# Nanobody mutations at a helical surface of a Vibrio HPt domain

The nanobody covers a mainly helical surface of its target, an HPt domain-containing protein from Vibrio, where hydrophobic side chains lie among polar and acidic ones. All structures and outcomes here are computed predictions, and none has been tested experimentally.

Target sequence: MIDLTHFWNAADHDPVLAQQLAEMYIDTVQQTAAQVDDALNNDDRHMICELVHRLKGSTAILGFSQQQSTLDELYQYSKSATMIELTSMPHDIQTLLSPILDRLRREFTE

Starting nanobody sequence: QVQLVESGGGLVQVGGSLRLSCVVSGSILSLSIMGWYRQAPGKRREMVADILTDGTTSYAGSVKGRFTISRDNAKKTSYLQMNNVKPEDTGVYYCRLLSTGVYWGQGTQVTVSS

Structure prediction before any mutation:
């Protein structure tokens, strides 16, 4: 179960802000996975690295430190792996972060 | 140093079952993805299944309902249960770990015969 203690701290314990942050994060993750897929189709390593780096930062700011740590490894991987090896990246992002998205949806958007 | 060791590959008849295992030695992050990929002759390596530390799974469409991935976090082991195998499941199966990096096993051959 995803612990929301740090997420609530990031939301300043404000239910309205918490819902806004949850919706923004859900959208950010979905958009980032799609944008990484597009960047792969364009052989754009720089864009893949930027997208993963930003996602890592967003995840850390909301207090999901375990996911942030694994996203940092994906970021390092994006800098050195072959483009063929990076084709798993959109899937890795979705697998890694889906427990957060499911928890936020249950808590704030249902 | 992280190493991945696959076992359980071999010859299996169409419609049969086979169980692959992958043991990780060395340190892993508390949140990691273990997975199985496969490569058939003349084709690119493709994802088969993966599983997050918390049990969240994902499958390639071609194996859904037939294959099951699981993991034992205490043993740092993932398992791929292959049921109702088909000729197109023939290939080299690679264990993969996303943790302190992306690591691959050496691969284990699975051959489906009629």
């Amino acid at each position: 179960m995803i612990d929301l203690t740090h997420f609530w701290n990031a939301a300043d314990h404000d239910p309205v802000l918490a819902q806004q942050l949850a919706e923004m994060y859900i959208d950010t993750v979905q958009q980032t996975a799609a944008q990484v897929d597009d960047a792969l189709n364009n052989d754009d390593r720089h864009m893949i690295c930027e997208l993963v780096h930003r996602l890592k930062g967003s995840t850390a700011i909301l207090g999901f430190s375990q996911q942030q740590s694994t996203l940092d490894e994906l970021y390092q991987y994006s800098k050195s792996a072959t483009m063929i090896e990076l084709t798993s990246m959109p899937h890795d992002i979705q697998t890694l972060l889906s427990p957060i998205l499911d928890r936020l949806r249950r808590e704030f958007t249902e | 140093q992280v190493q991945l060791v696959e076992s359980g590959g071999g010859l299996v008849q169409v419609g049969g079952s086979l169980r692959l295992s992958c043991v990780v030695s060395g340190s892993i992050l508390s949140l990691s993805i273990m997975g199985w990929y496969r490569q058939a002759p003349g084709k690119r390596r493709e994802m088969v299944a993966d599983i997050l530390t918390d049990g969240t799974t994902s499958y390639a469409g071609s194996v859904k309902g037939r294959f099951t991935i699981s993991r034992d976090n205490a043993k740092k082991t993932s398992y791929l249960q292959m049921n109702n195998v088909k000729p197109e499941d023939t290939g080299v199966y690679y264990c993969r770990l996303l943790s302190t990096g992306v690591y691959w096993g050496q691969g284990t051959q699975v051959t489906v015969s009629s």

Residues are numbered sequentially along each chain, without an antibody numbering scheme. Each step mutates the incumbent, the best nanobody so far, and is compared with it.

## Lysine in place of Leu29

Binder Leu29, in CDR1, only grazes target Ser69, Thr70 and Glu73. With lysine in its place, predicted affinity increases, and this design becomes the incumbent. Lys29 hydrogen-bonds to target Ser69 and lies against Glu73, forming a salt bridge. Elsewhere, binder Asp50 gains packing and a hydrogen bond with target Thr95. A long, positive side chain probably engages polar partners that leucine cannot use.

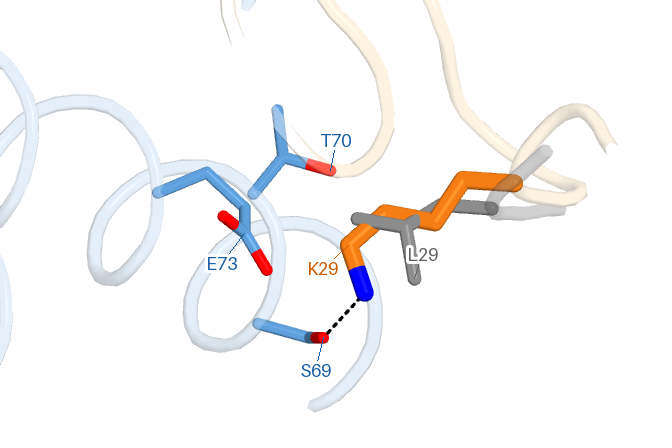
Lysine (orange) in place of Leu29 (gray), with target Ser69, Thr70 and Glu73 in blue. The close-ups each come from a single predicted structure, whose polar contacts are dashed; only those that persist from model to model count as bonds in the text.

## Serine in place of Lys29, histidine in place of Thr56

Binder Lys29 bonds to target Ser69 and Glu73, while Thr56 in CDR2 skims target Ser98 and Pro99. Serine and histidine at these respective positions reduce predicted binding, so the incumbent stays. His56 rests on target Pro99 and hydrogen-bonds to Asp102, but Ser29 has no lasting contact, and the binder's Leu31 backbone loses its hydrogen bond to target Thr70. The CDR1 losses may outweigh the new contacts.

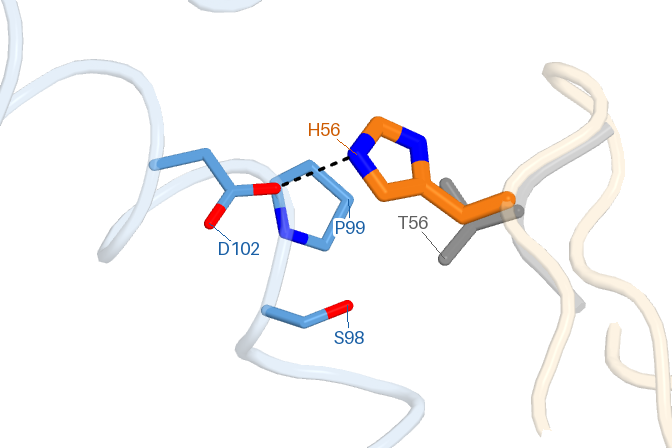
Histidine in place of Thr56, with target Ser98, Pro99 and Asp102.

## Phenylalanine in place of Leu31, alanine in place of Gly101

Phenylalanine replaces binder Leu31, which nestles against target Gln66, Gln67 and Leu96 and bonds through its backbone to Thr70. Alanine replaces Gly101 in CDR3, at the fringe of target Glu73. Predicted affinity decreases sharply, and both are discarded. The nanobody cannot be placed reliably on the target. Either larger residue could crowd the interface, but their effects are not separated.

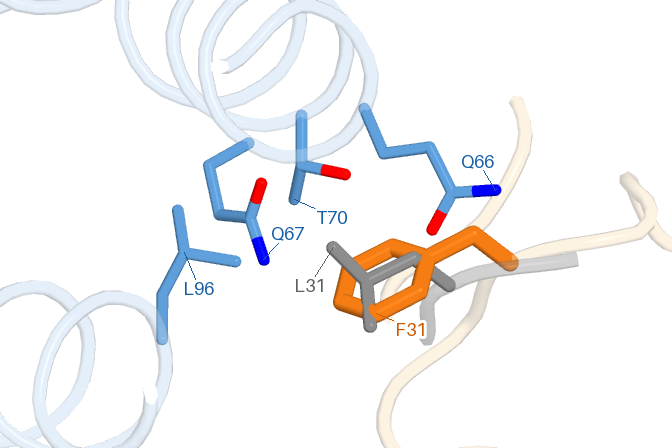
Phenylalanine in place of Leu31, with target Gln66, Gln67, Thr70 and Leu96.

## Arginine in place of Lys29

This step puts arginine in place of binder Lys29, the partner of target Ser69 and Glu73. Predicted binding is reduced, and lysine stays. Arg29 keeps the packing and salt bridge with target Glu73 but lacks the hydrogen bond to Ser69. Charge thus seems only part of the requirement, and lysine's compact amino group may fit better between the two partners.

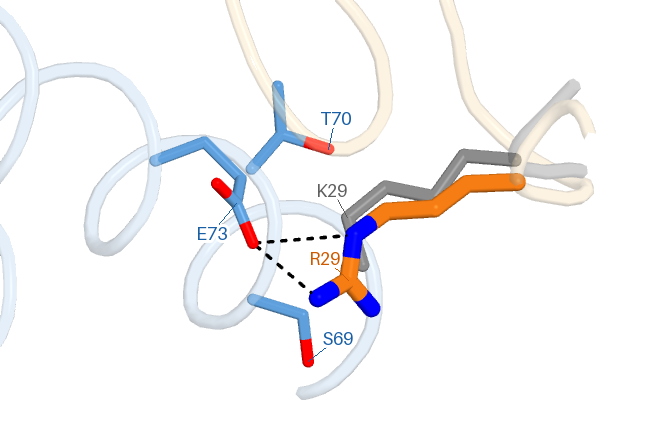
Arginine in place of Lys29, with target Ser69, Thr70 and Glu73.

## Serine in place of Leu31

Binder Leu31 sits against target Gln66, Gln67 and Leu96. When serine replaces it, predicted affinity decreases, and the incumbent stands. Ser31 retains contact with target Gln66 and the backbone bond to Thr70, but no longer reaches Gln67 or Leu96. The binder also loses the Lys29 salt bridge and the Asp50 hydrogen bond to target Thr95. Leucine's nonpolar bulk probably helps seat the loop.

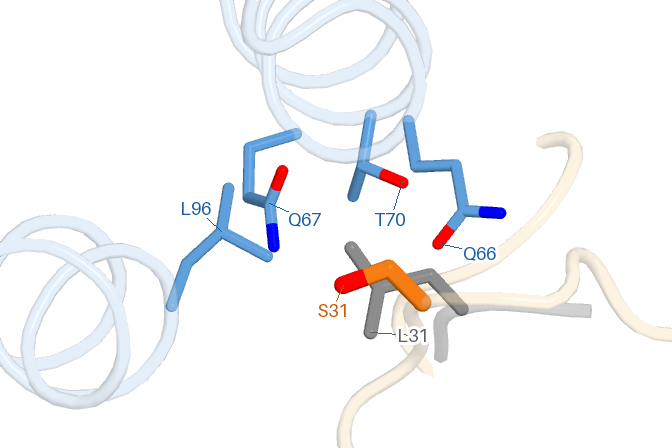
Serine in place of Leu31, with target Gln66, Gln67, Thr70 and Leu96.

## Asparagine in place of Asp54

Asparagine removes the charge of binder Asp54, a CDR2 residue that just brushes target Pro99. The result is reduced predicted binding, and aspartate is retained. Asn54 makes the same marginal contact, so the contacts do not explain the difference.

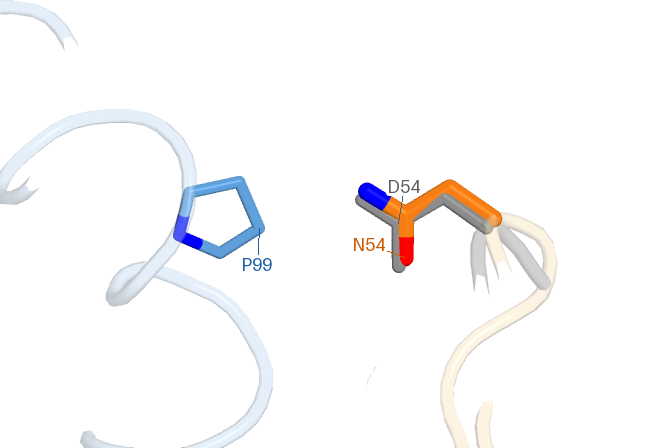
Asparagine in place of Asp54, with target Pro99.

## Methionine in place of Val102

Binder Val102, in CDR3, leans on target Tyr77. Predicted affinity decreases with methionine there, and the mutation is dropped. Met102 still meets target Tyr77 and adds a backbone hydrogen bond to it, while binder Ile33, Arg96 and Trp104 gain contacts with target Asp92, Ser88 and Glu85, respectively. However, binder Asp50 loses its packing and hydrogen bond with target His91. The longer side chain may shift the nanobody at a cost the added contacts do not repay.

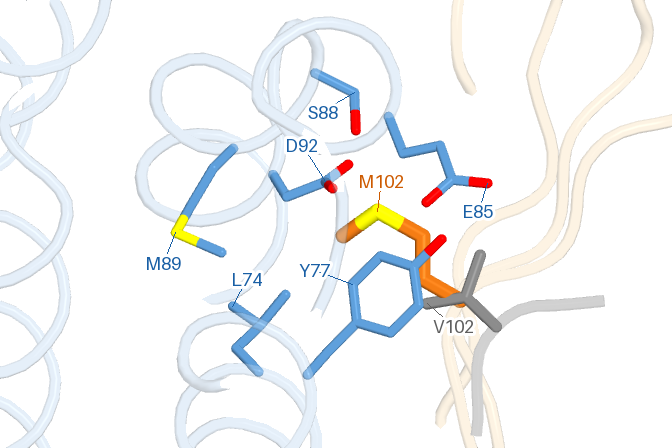
Methionine in place of Val102, with target residues including Tyr77, Glu85, Ser88 and Asp92.

## Histidine in place of Lys29

Histidine replaces binder Lys29, which links target Ser69 and Glu73. Predicted binding is greatly reduced, leaving the incumbent as it is. His29 holds no steady contact with the target. Shorter than lysine and mostly uncharged at neutral pH, it probably lacks both the reach and the charge for this site.

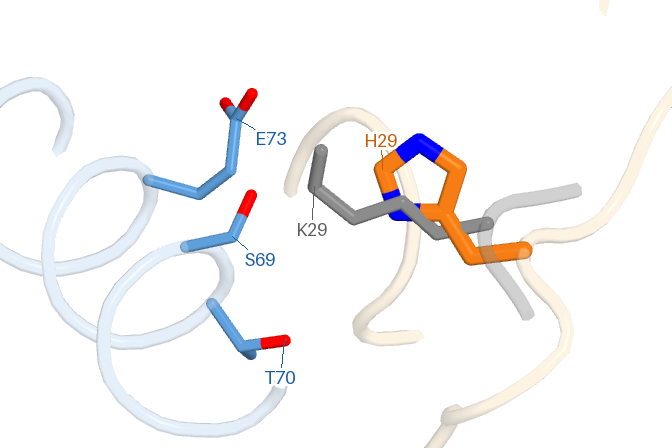
Histidine in place of Lys29, with target Ser69, Thr70 and Glu73.

## Lysine in place of Ile33, serine in place of Arg96

Lysine replaces binder Ile33, a CDR1 residue covering target Thr95 and Leu96. Serine replaces binder Arg96 in CDR3, which hydrogen-bonds to target Ser88 and forms a salt bridge with Asp92. A large decrease in predicted affinity follows, and neither is kept. No dependable bound arrangement emerges. Burying a charge and removing a salt bridge are both plausible causes.

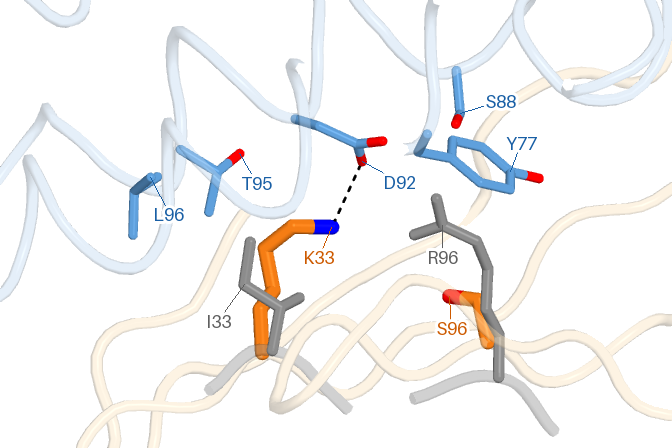
Lysine in place of Ile33 and serine in place of Arg96, with target Tyr77, Ser88, Asp92, Thr95 and Leu96.

## Serine in place of Lys29

Serine now replaces binder Lys29 as a single mutation, at the position contacting target Ser69 and Glu73. Predicted binding is reduced, and the incumbent remains. Ser29 finds no stable partner, binder Leu31 loses its backbone bond to target Thr70, and binder Asp50 parts from target His91. Serine is probably too short, and its cost here suggests that it also contributes to the earlier decrease alongside His56.

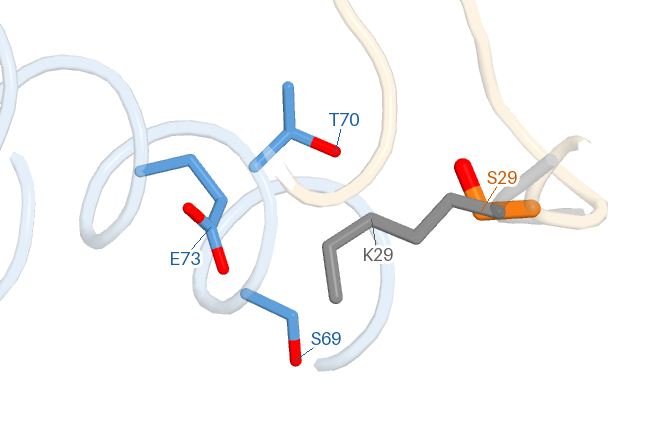
Serine in place of Lys29, with target Ser69, Thr70 and Glu73.

## Tyrosine in place of Leu52

Binder Leu52, in CDR2, fits against target Leu96 and Pro99. With tyrosine in its place, predicted affinity decreases steeply, so leucine stays. The modelled complex is too uncertain to assign contacts. This nonpolar patch may have no room for a rigid ring tipped with a hydroxyl group.

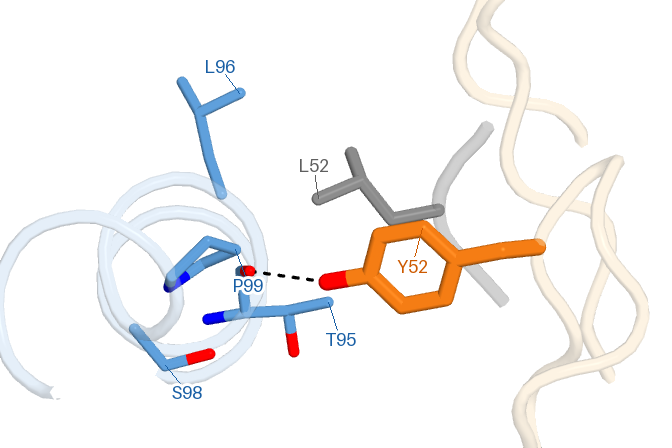
Tyrosine in place of Leu52, with target Thr95, Leu96, Ser98 and Pro99.

## Valine in place of both Ile33 and Asp50

Binder Ile33 contacts target Thr95 and Leu96. Binder Asp50 hydrogen-bonds to target His91 and Thr95, close to the like charge of Asp92. Valine at both positions strongly reduces predicted binding, and the pair is rejected. The nanobody's position becomes uncertain. Lost hydrogen bonds and thinner packing may together outweigh any relief of charge repulsion.

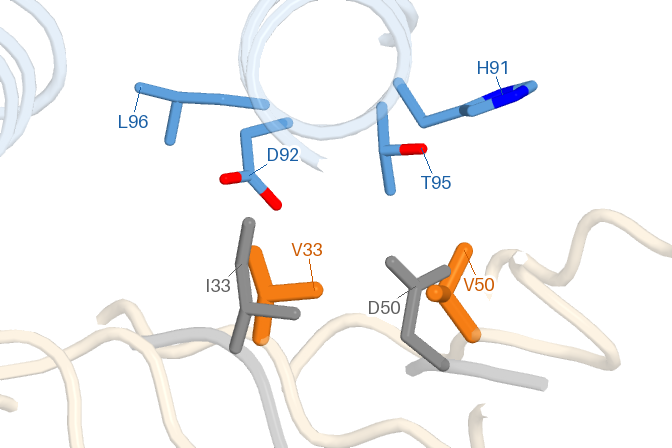
Valine in place of both Asp50 and Ile33, with target His91, Asp92, Thr95 and Leu96.

## Glutamine in place of Asp50, histidine in place of Ser99

Glutamine replaces binder Asp50, the partner of target His91 and Thr95, and histidine replaces Ser99 in CDR3, which scarcely meets target Glu73. Predicted affinity decreases greatly, and the incumbent holds. There is no trustworthy complex to inspect. Glutamine may be too long to reproduce aspartate's hydrogen bonds, although the histidine could also be responsible.

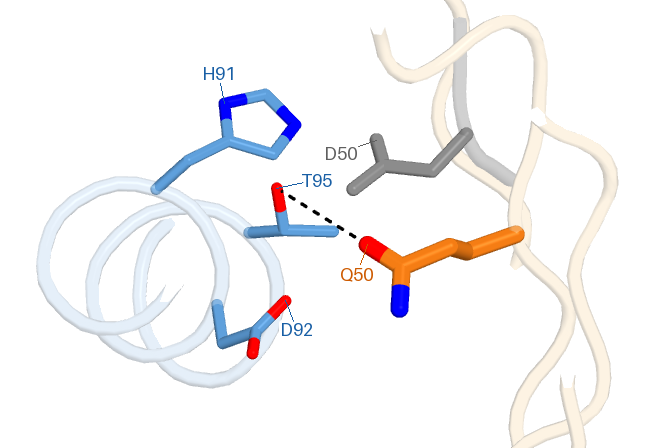
Glutamine in place of Asp50, with target His91, Asp92 and Thr95.

## Asparagine in place of Lys29, valine in place of Asp54

This step puts asparagine in place of binder Lys29, bonded to target Ser69 and Glu73, and valine in place of binder Asp54, at the edge of target Pro99. Predicted binding is much reduced, and neither carries forward. No binding orientation is well defined. Losing lysine's reach and charge would fit the other results at position 29, but valine's share is unknown.

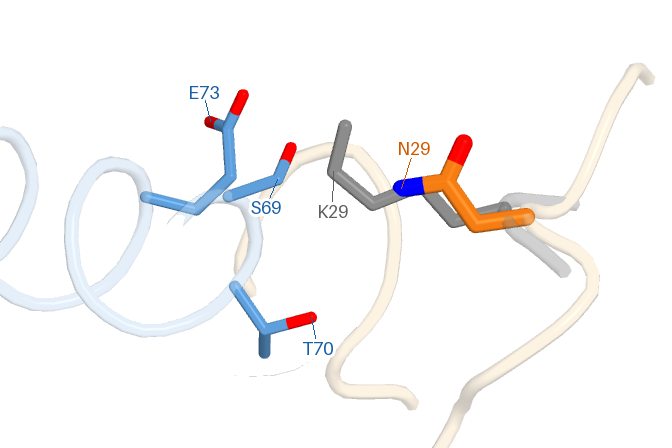
Asparagine in place of Lys29, with target Ser69, Thr70 and Glu73.

## Arginine in place of Gly101

Binder Gly101 makes only glancing contact with target Glu73. Arginine here brings a large decrease in predicted affinity, so glycine is kept. Arg101 lies against target Tyr77 without forming a salt bridge to Glu73. Target Thr70 loses both its hydrogen bond to the binder's Leu31 backbone and its packing with binder Leu98. Added bulk probably displaces the neighbouring loops.

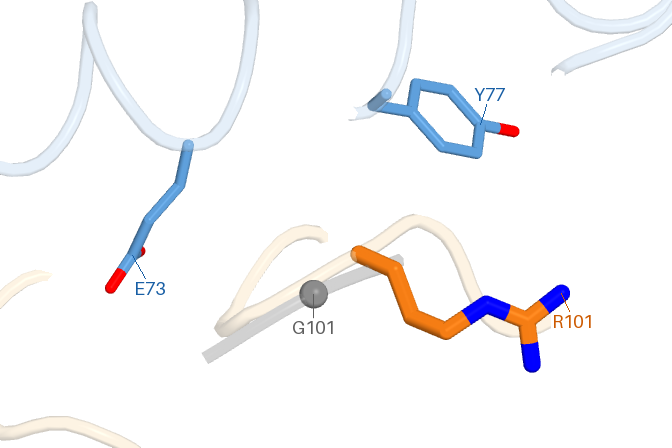
Arginine in place of Gly101, with target Glu73 and Tyr77.

## Aspartate in place of Ser58, tyrosine in place of Thr100

Binder Ser58, in CDR2, lightly touches target His91 and Thr95, and Thr100, in CDR3, grazes target Glu73. With aspartate and tyrosine in their respective places, predicted binding is improved, and both join Lys29 in the incumbent. Asp58 hydrogen-bonds to target His91, while Tyr100 remains peripheral. Binder Lys29 and Thr56 gain packing with target Thr70 and Pro99, respectively, and the binder's Gly101 backbone hydrogen-bonds to target Glu73. Aspartate may reach the histidine more readily than serine does, but neither mutation can be credited alone.

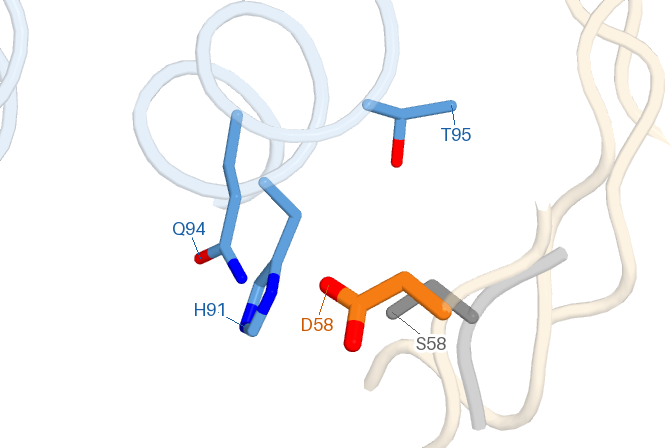
Aspartate in place of Ser58, with target His91, Gln94 and Thr95.

## Lysine in place of Leu31, isoleucine in place of Leu98

Lysine replaces binder Leu31, which adjoins target Gln66, Gln67 and Leu96. Isoleucine replaces Leu98 in CDR3, which rests on target Thr70, Leu74 and Asp92. Predicted affinity decreases sharply, and both are set aside. The prediction gives no reliable docking. A charge near target Leu96, altered branching beside Leu74, or both could disturb the fit.

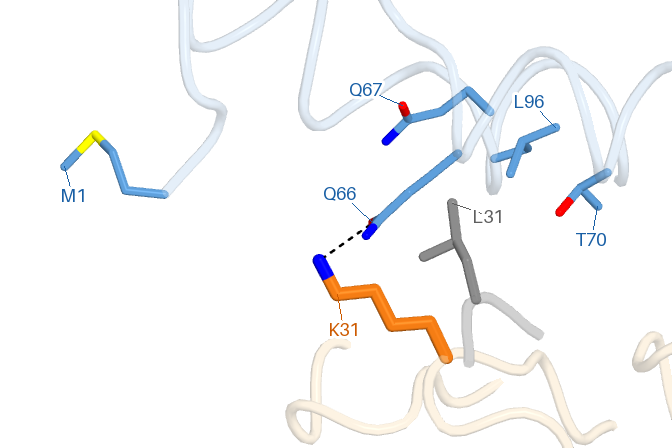
Lysine in place of Leu31, with target Met1, Gln66, Gln67, Thr70 and Leu96.

## Valine in place of Leu52, lysine in place of Thr56

Binder Leu52 and Thr56 both contact target Pro99, and Leu52 also meets target Leu96. When they become valine and lysine, respectively, predicted binding is greatly reduced, and the incumbent stays. Val52 only skims target Thr95, and Lys56 hardly reaches target Asp102. The binder's Tyr100 backbone and Trp104 gain hydrogen bonds to target Glu73 and Tyr77, but CDR1 loses packing with target Ser69 and Thr70 and its backbone bond to Thr70. Losing the packing around target Pro99 may let the nanobody shift.

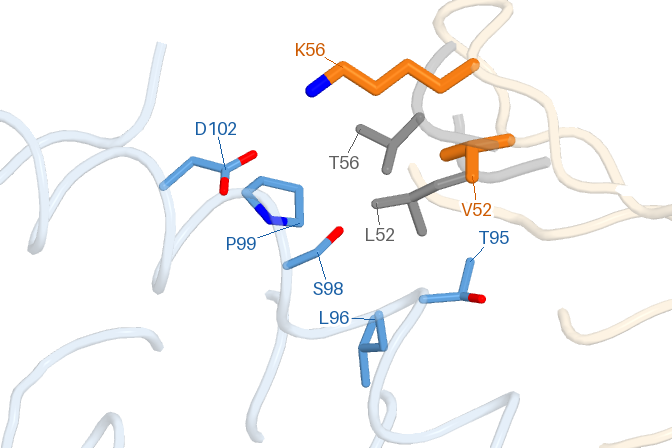
Valine in place of Leu52 and lysine in place of Thr56, with target Thr95, Leu96, Ser98, Pro99 and Asp102.

## The resulting design

The best design carries lysine in place of Leu29, aspartate in place of Ser58 and tyrosine in place of Thr100. Its predicted binding is greatly improved over the start, and its interface is modelled with confidence.

Final nanobody sequence: QVQLVESGGGLVQVGGSLRLSCVVSGSIKSLSIMGWYRQAPGKRREMVADILTDGTTDYAGSVKGRFTISRDNAKKTSYLQMNNVKPEDTGVYYCRLLSYGVYWGQGTQVTVSS

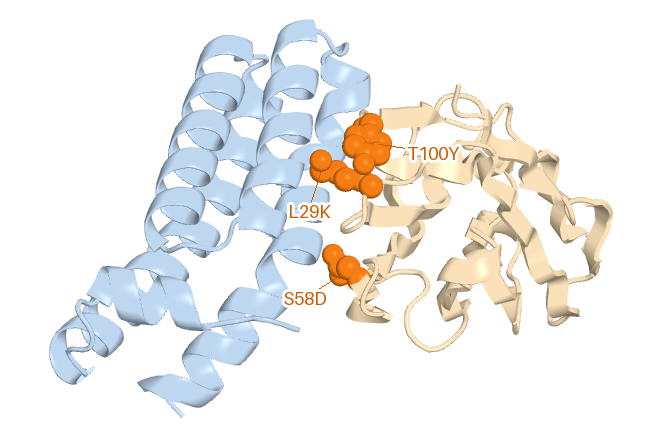
The whole final complex, with the target pale blue, the binder pale orange and the side chains that differ from the start as orange spheres.

## What the predictions favor

The predictions favor medium-sized aliphatic side chains at the core of the interface. Binder Leu31, Ile33 and Leu52 surround target Leu96, binder Leu98 covers target Thr70 and Leu74, and binder Val102 meets target Tyr77.

Around this core, they favor closely matched polar partners. The clearest is lysine at binder position 29, which engages target Ser69 and Glu73 and outperforms leucine, arginine, serine and histidine. Binder Arg96 pairs with target Ser88 and Asp92, binder Asp50 with target Thr95, and binder Asp58 with target His91. These three positions, like 33, 98 and 100, are changed only in pairs, so their individual importance is less certain.

The predictions argue against tyrosine at binder position 52, serine at 31, asparagine at 54, and larger side chains in place of Gly101 or Val102. They also disfavor adding new contacts at the expense of the binder's hold on target Thr70 or His91.